The target is a plasmid stabilisation system protein from Bacteroidales.

Target sequence: MLSIKWSNRAVKEKSDILRYWVKRNGTETYSEKIEAETDKAINLIVENRLIGEKVKNRDNVRRLTVMHDYAIYYTVIKNNLYILSFWDNRQDPERLEL

Starting binder sequence: MSAEEEFFELLLEYLKAFLSGDEKKASKVMRKLRVINAYWQMINLDKFIEEMIKKGKSAEEIVELAKKRRKELGENFYKFIREEQ

The predicted pose of the binder on its target:
């Protein structure tokens, strides 16, 4: 339905998170959960592009929480879902660049 | 080794196993590949591989084309957004 496109930032952010947990835990289990919950979140956005919260001072940008600690920042334009950031909510919000 | 470098090494390992018919190894490598980084999501990996195999590309050729596509998609991301608005 929607074509999904990921920014360099979002891919790097998510990759760093996934690798961190594999290294810390010595197993892939938690990173597999992050992947599964990310899949669910993306499917929810595909089914309802307005499901995420509007982002202040960013026209047409929304965020959807994943597992309390993470957020997908996204915009939908025509038939494309653009993933702008896969954000760790515990980071300084001033560092968020969309 | 960077996350991106590790991704492409695993992709080569996957493709060699897949094309040689070693389904058990291919499945194990793909599972690892998808949970230790997110680069597979950027290039829509499953569709990309299917297309390259239909074109008769080797494992090594597919990895090099995947690197090029990853670079193109990353460099053009915001351009795509601007052009669609």
């Amino acid at each position: 339905m929607l074509s999904i496109k990921w920014s360099n930032r979002a891919v790097k952010e998510k990759s760093d998170i996934l690798r961190y947990w594999v290294k810390r835990n010595g197993t892939e289990t938690y990173s597999e959960k992050i992947e599964a919950e990310t899949d669910k979140a993306i499917n929810l956005i595909v089914e309802n592009r307005l499901i995420g919260e509007k982002v202040k001072n960013r026209d047409n940008v929304r965020r959807l929480t994943v597992m309390h600690d993470y957020a997908i920042y996204y915009t939908v334009i025509k038939n494309n879902l653009y993933i702008l950031s896969f954000w760790d909510n515990r980071q300084d919000p001033e560092r968020l660049e969309l | 080794m960077s996350a991106e470098e590790e991704f492409f090494e695993l992709l080569l390992e996957y493709l060699k196993a897949f094309l040689s018919g070693d389904e058990k190894k291919a499945s194990k490598v793909m599972r690892k590949l998808r949970v230790i980084n997110a680069y597979w999501q950027m290039i829509n990996l499953d569709k990309f591989i299917e297309e390259m195999i239909k074109k008769g590309k080797s494992a090594e050729e597919i990895v090099e084309l995947a690197k090029k596509r990853r670079k193109e998609l990353g460099e053009n991301f915001y351009k795509f957004i601007r052009e669609e608005q």

All structures and effects on binding described here were computed rather than measured, and may be mistaken.

## Variant 1

N37D+G74I+E84Y was predicted to bind far worse than the starting design, which served as the reference. Binder Asn37, in helix 2, had rested against target Ser15. In binder helix 4, Gly74 had grazed target Asn8, and Glu84 had hydrogen-bonded to target Asn80 and Tyr82. Disrupting those bonds or crowding the space beside the glycine may have hurt, but the variant could not be placed reliably on the target.

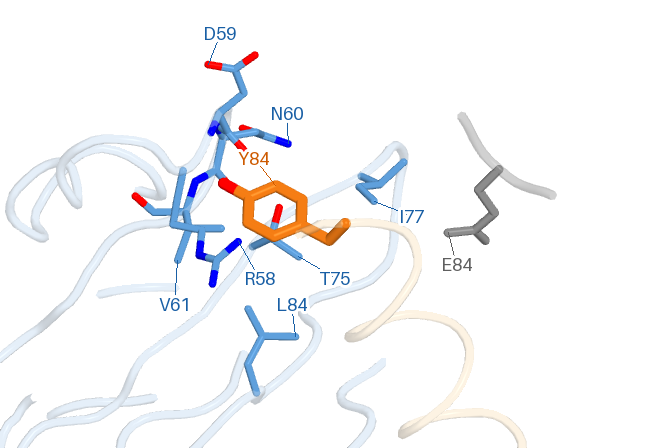
E84Y, laid onto the reference pose near target Thr75, Ile77 and Leu84, with the old side chain gray, the new one orange and target residues blue. Each close-up shows one of several predicted models, with close polar atoms joined by dashes; the text counts only contacts that most of the models share.

## Variant 2

S2E+A3Y+M42L reduced predicted binding. Binder Tyr3 reached beyond alanine's contact with target Arg19 to touch Ser15 and hydrogen-bond to Asp16, while the binder's first two residues lost their contacts with Arg19. In helix 2, binder Met42 had lain against target Trp6, Asn8 and Val11, of which leucine kept only Val11. Its shorter reach may have outweighed the tyrosine's gains.

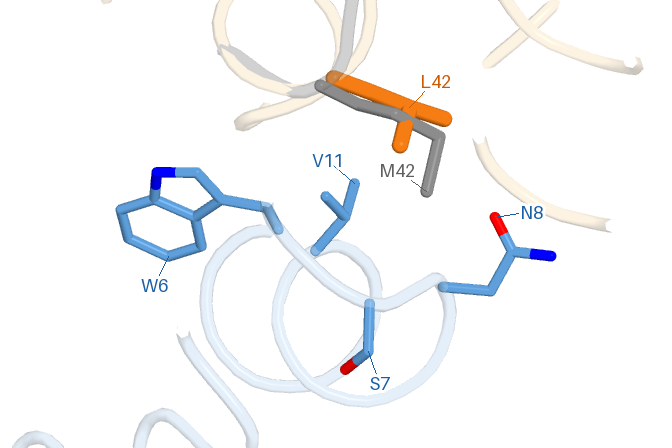
M42L beside target Trp6, Ser7, Asn8 and Val11.

## Variant 3

With N37Q+E84Q, the model judged binding much less likely. Binder residue 37 moved from target Ser15 to Glu35, and neighbouring binder Ala38 lost its backbone hydrogen bond to Ser15. Binder Gln84 leaned on target Ile77, giving up the glutamate's bonds to Asn80 and Tyr82. A carboxylate is a stronger hydrogen-bond acceptor than an amide, which may explain part of the loss.

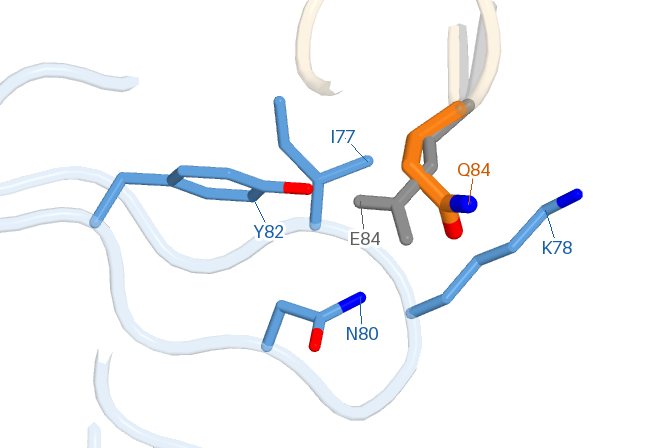
E84Q among target Ile77, Lys78, Asn80 and Tyr82.

## Variant 4

Q41I+F77I greatly reduced predicted binding, and no dependable complex emerged. Binder Gln41 had touched target Trp6 and hydrogen-bonded to Lys14. Binder Phe77, in helix 4, had covered the target's strand residues Lys5, Trp6, Tyr82 and Leu84, along with Ser7. An isoleucine side chain offers neither a hydrogen bond nor a broad aromatic face, so either change could have been costly.

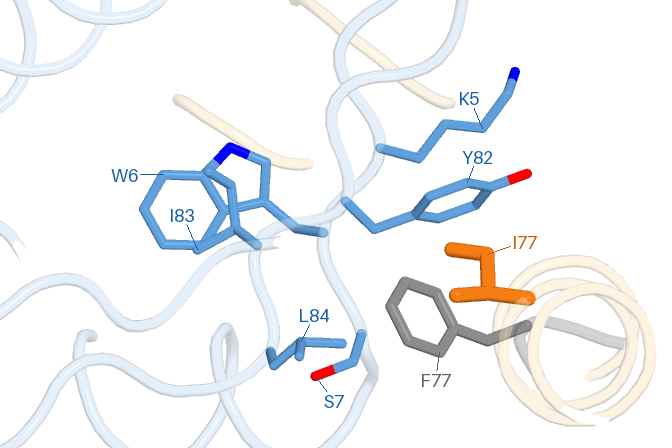
F77I with target Lys5, Trp6, Tyr82 and Leu84.

## Variant 5

S2E+A38W+M42E was predicted to bind far worse, with its position on the target unresolved. Binder Ser2 had only brushed target Arg19, but binder Ala38 had sat close against the target helix at Val11, Lys14 and Ser15. Tryptophan may have been too large there, while glutamate at binder position 42 would have brought a charge beside the nonpolar target Trp6 and Val11.

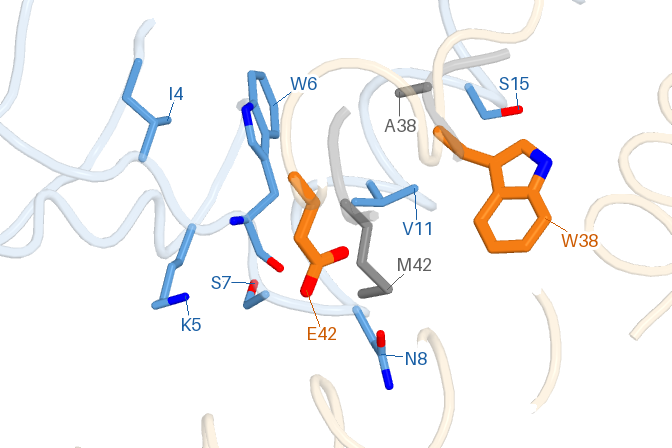
M42E and A38W near target Trp6, Asn8, Val11 and Ser15.

## Variant 6

Predicted binding fell sharply with K32L+N37A+Q85K. In the reference, binder Lys32 had skimmed target Glu28, Asn37 had met target Ser15, and the terminal Gln85 had rested on target Ile77. The variant gave no trustworthy arrangement, and these modest contacts did not explain so large a loss.

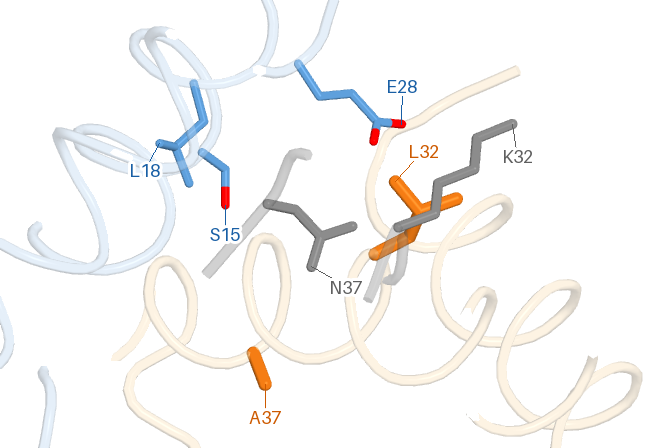
N37A and K32L, superimposed on the reference pose, with target Ser15, Leu18 and Glu28.

## Variant 7

A3N+F18L+I36H made binding much less likely, by the model. Binder Ala3 had lain against target Arg19, and binder Ile36 had made glancing contacts around target Leu18, Arg19 and Val22. Binder Phe18, in helix 1, had no consistent target contact, so any effect there may have come through the binder's own fold. Without a reliable complex, the cause remained open.

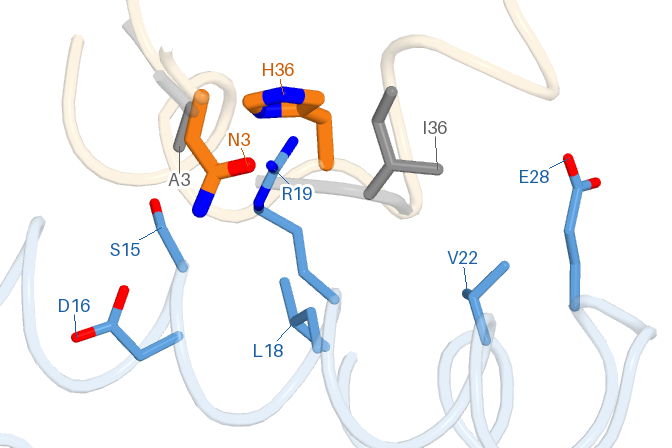
I36H and A3N, laid onto the reference pose, near target Ser15, Asp16, Arg19 and Val22.

## Variant 8

M42R+E75M was predicted to bind much worse and could not be positioned with confidence. Binder Glu75 had been only marginally in touch with target Asn8, whereas Met42 had occupied the target patch of Trp6, Asn8 and Val11. A long, charged arginine plausibly suited that partly nonpolar site poorly, although it was not tested alone.

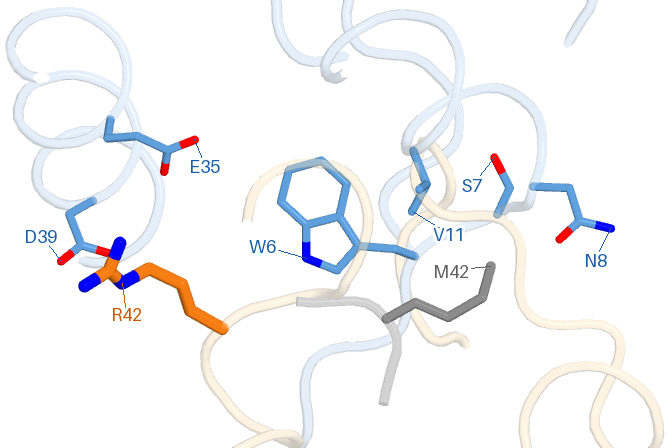
M42R, overlaid on the reference pose, with target Trp6, Asn8, Val11, Glu35 and Asp39.

## Variant 9

E6D+R31N strongly reduced predicted binding. Both binder residues had formed salt bridges, Glu6 with target Arg19 and Arg31 with target Glu28 and Glu32. Aspartate keeps the charge but shortens the reach, and asparagine sacrifices both. Weaker charge pairing was a reasonable inference, though the new contacts were too uncertain to read.

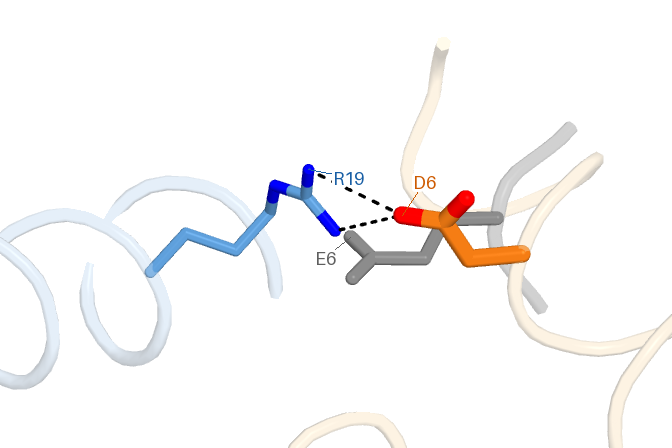
E6D beside target Arg19.

## Variant 10

For R31K+A38L+R70L, predicted binding was far poorer, and the model found no convincing placement. Lysine kept the charge of binder Arg31 but lacked the forked group that had bridged target Glu28 and Glu32. Binder Leu38 added bulk where alanine had met target Val11 and Lys14, and a leucine side chain could not replace binder Arg70's hydrogen bond to target Asn8. Any of these could have contributed.

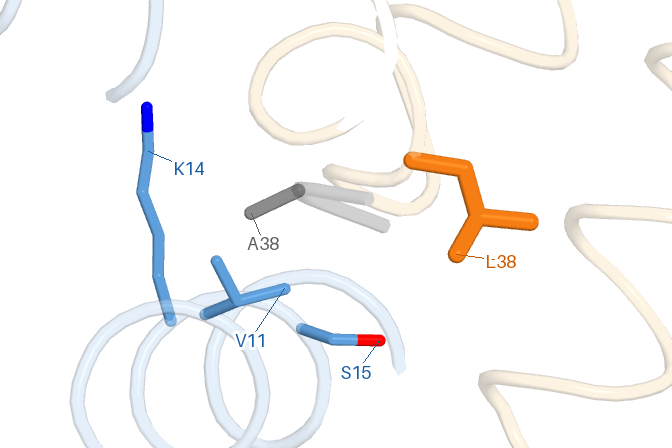
A38L with target Val11, Lys14 and Ser15.

## Variant 11

M1Q+Y78H was much less likely to bind, by the model. Binder Met1's backbone hydrogen bond to target Arg19 dwindled to a faint contact, and binder His78 lost the tyrosine's light touch on target Ser7, Leu84 and Leu98. Nearby, target Ile77 exchanged binder Ile81 for Glu84 as a partner. These small shifts did not readily account for the size of the drop.

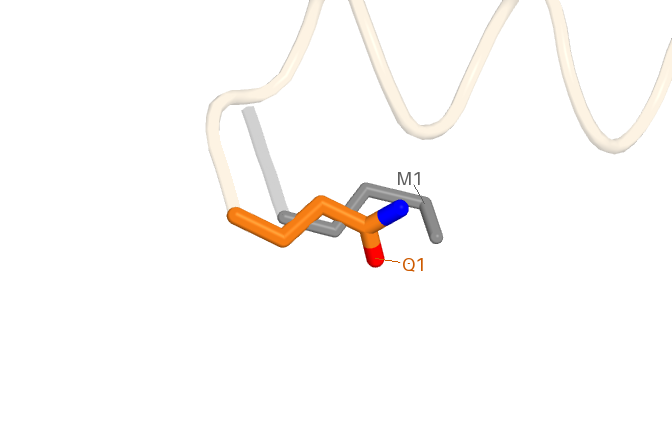
M1Q, with no target residue near enough to be drawn.

## Variant 12

M42Q+I53L+F80K improved predicted binding, and all three changes were carried into a new reference. Binder Gln42 kept methionine's packing against target Trp6 and Val11 while adding hydrogen bonds to the Trp6 backbone and to Asn8. A neutral amide of similar length seemed to suit this mixed polar and nonpolar site. Binder residue 53, in helix 3, stayed off the interface, and Lys80 largely gave up phenylalanine's contact with target Tyr82. The new bonds offered a plausible explanation, but no change was isolated.

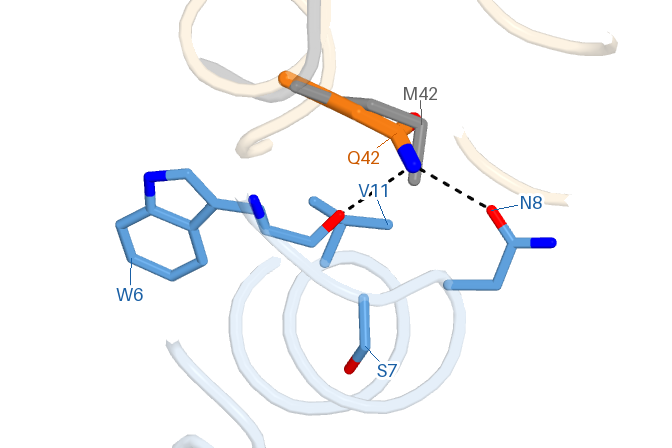
M42Q beside target Trp6, Ser7, Asn8 and Val11.

## Variant 13

A3S+I36H was predicted to bind better, and this variant became the reference. Binder Ser3 traded alanine's contact with target Arg19 for a hydrogen bond to Asp16, while binder His36 settled against Arg19, which isoleucine had only grazed. Binder Val35 shifted from target Glu28 and Glu32 to Leu18 and Arg19, and binder Ala38 lost its backbone bond to target Ser15. I36H had also appeared in the much poorer variant 7, so the accompanying changes evidently mattered.

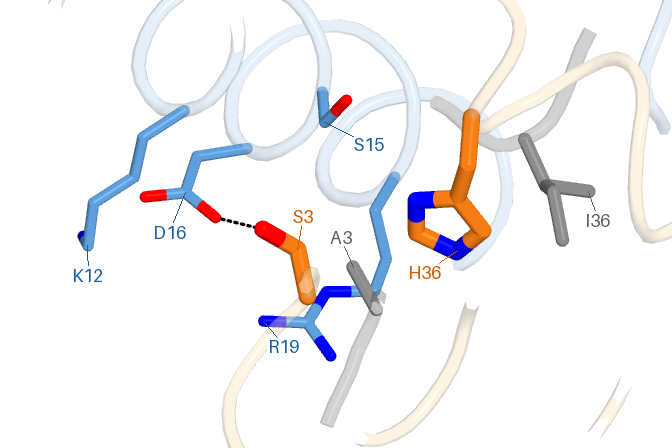
A3S and I36H with target Lys12, Ser15, Asp16 and Arg19.

## Variant 14

Against the updated reference, Q42F+Q85Y greatly reduced predicted binding and left the complex ill defined. Phenylalanine could not supply binder Gln42's hydrogen bonds to target Trp6 and Asn8, and its rigid ring may have crowded the site. The effect of tyrosine at the binder's terminus, where Gln85 had touched target Ile77, could not be separated out.

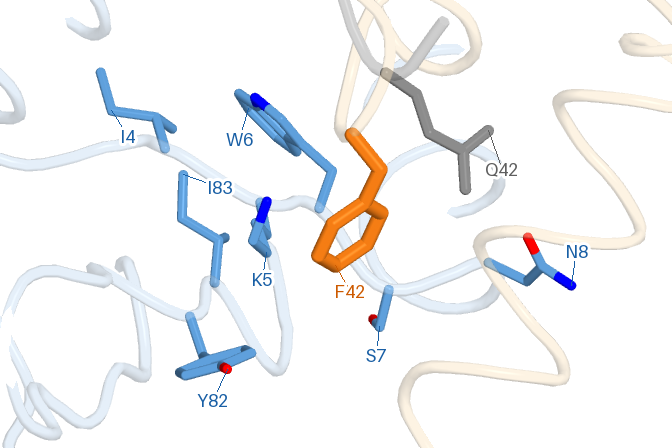
Q42F, superimposed on the reference pose, near target Trp6, Ser7, Asn8 and Tyr82.

## Variant 15

S3V+Q42M+M52Q was predicted to bind far worse, with no reliable bound structure. Valine removed the binder hydroxyl that had bonded to target Asp16, and methionine removed the amide that had bonded to target Trp6 and Asn8. Both losses may have counted. Binder Met52, in helix 3, had no stable target contact, though replacing it could have disturbed the fold.

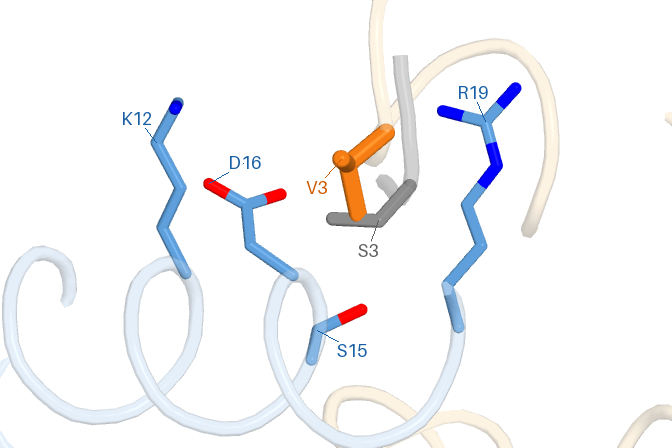
S3V near target Lys12, Ser15, Asp16 and Arg19.

## Variant 16

The model rated R31I+A38L+R70K much less likely to bind. Binder Ile31 lost the salt bridges to target Glu28 and Glu32, whereas binder Lys70 still hydrogen-bonded to target Asn8. Binder Leu38 gained contact with target Trp6, but its neighbours His36 and Asn37 let go of target Arg19 and Glu35, respectively. Lost charge pairing, or displacement of helix 2 by the larger leucine, could explain the result.

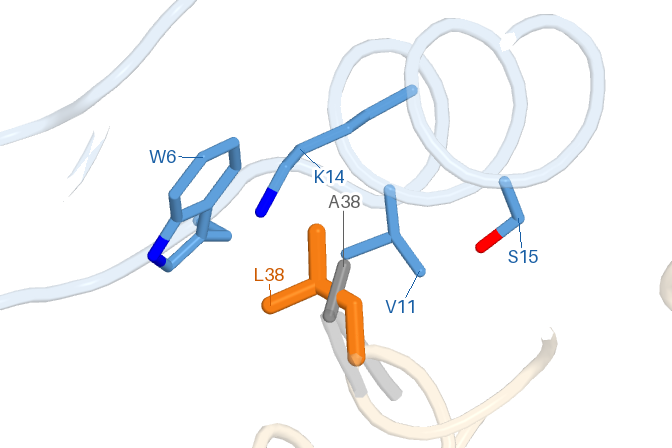
A38L among target Trp6, Val11, Lys14 and Ser15.

## Variant 17

E6A+Q41K sharply reduced predicted binding. Binder Lys41 formed salt bridges with target Glu35 and Asp39, which glutamine had scarcely touched. However, binder Ala6 could not keep the bridge to target Arg19, and the unchanged binder Arg31 lost its bridges to target Glu28 and Glu32. The new charge pairs apparently did not compensate for the old ones.

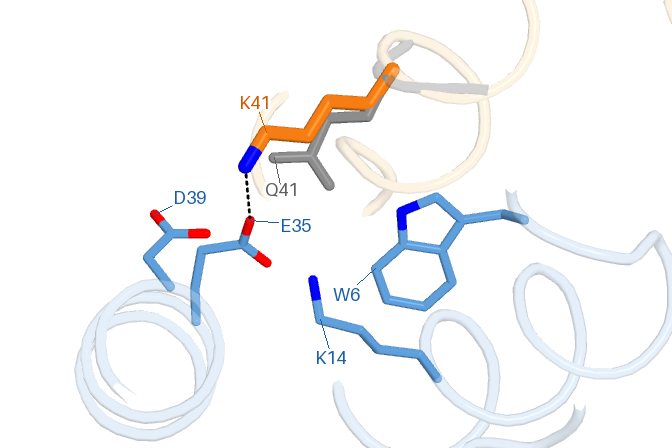
Q41K with target Trp6, Lys14, Glu35 and Asp39.

## Variant 18

R31A+Q41S+F77V was predicted to bind much worse. Binder Ala31 no longer reached target Glu28 and Glu32, and binder Ser41 lost contacts that were already faint. Binder Val77 retained target Ser7 and Tyr82 but gave up Lys5, Trp6 and Leu84. Shrinking these side chains probably cost both charge pairing and surface coverage, despite some new packing elsewhere along helix 4.

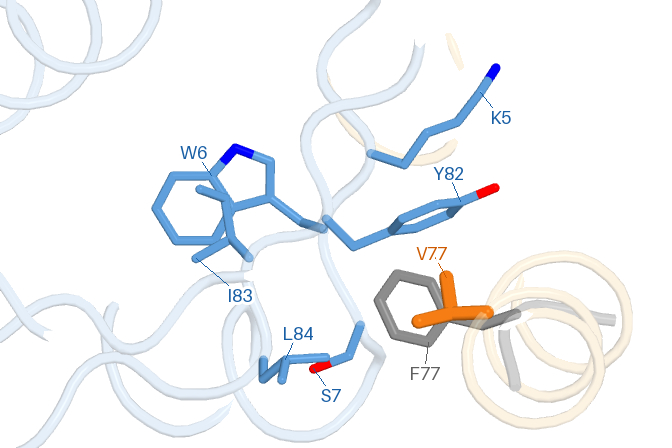
F77V beside target Lys5, Trp6, Ser7, Tyr82 and Leu84.

## Variant 19

I81L+E84D left predicted binding essentially unchanged, and the reference was kept. Binder Leu81 held on to target Tyr82 but lost isoleucine's contact with Ile77. Binder Asp84 preserved the hydrogen bonds to target Asn80 and Tyr82 and added a salt bridge to Lys78. The gain and loss may have cancelled, or both may have been minor.

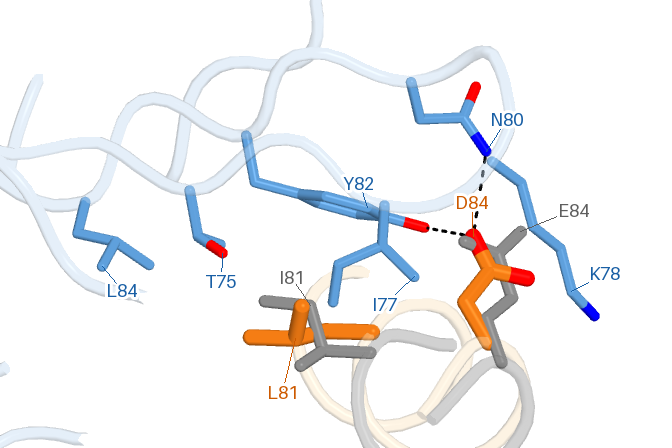
E84D and I81L near target Ile77, Lys78, Asn80 and Tyr82.

## What the predictions favor

The best design was variant 13, which carried A3S+I36H+M42Q+I53L+F80K relative to the start. It was predicted to bind far better than the starting design, with a confidently modelled interface.

Final binder sequence: MSSEEEFFELLLEYLKAFLSGDEKKASKVMRKLRVHNAYWQQINLDKFIEEMLKKGKSAEEIVELAKKRRKELGENFYKKIREEQ

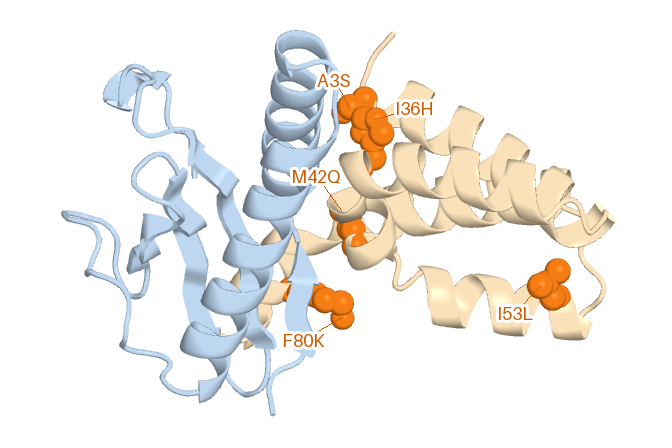
The final complex, with the target pale blue, the binder pale orange and the side chains that differ from the start as orange spheres.

Because every variant combined changes, the preferences at single positions are inferences. Along the target's helices, the predictions favor long, complementary charges: binder Glu6 opposite target Arg19, and binder Arg31 opposite target Glu28 and Glu32. They also favor a small hydroxyl at binder position 3 for target Asp16, together with binder His36 against target Arg19, and a compact binder Ala38 against target Val11 and Lys14.

Toward the target's strands, they favor a neutral glutamine at binder position 42, able to pack against target Trp6 and Val11 while bonding to Asn8 and the Trp6 backbone. Binder helix 4 is best served by a broad aromatic Phe77 across the strands, an aliphatic residue at 81 against target Tyr82, and a carboxylate at 84 for target Asn80 and Tyr82. The predictions argue against bulk at binder position 38, charged or aromatic residues at 42, smaller aliphatic residues at 77, and giving up the established salt bridges for new ones elsewhere.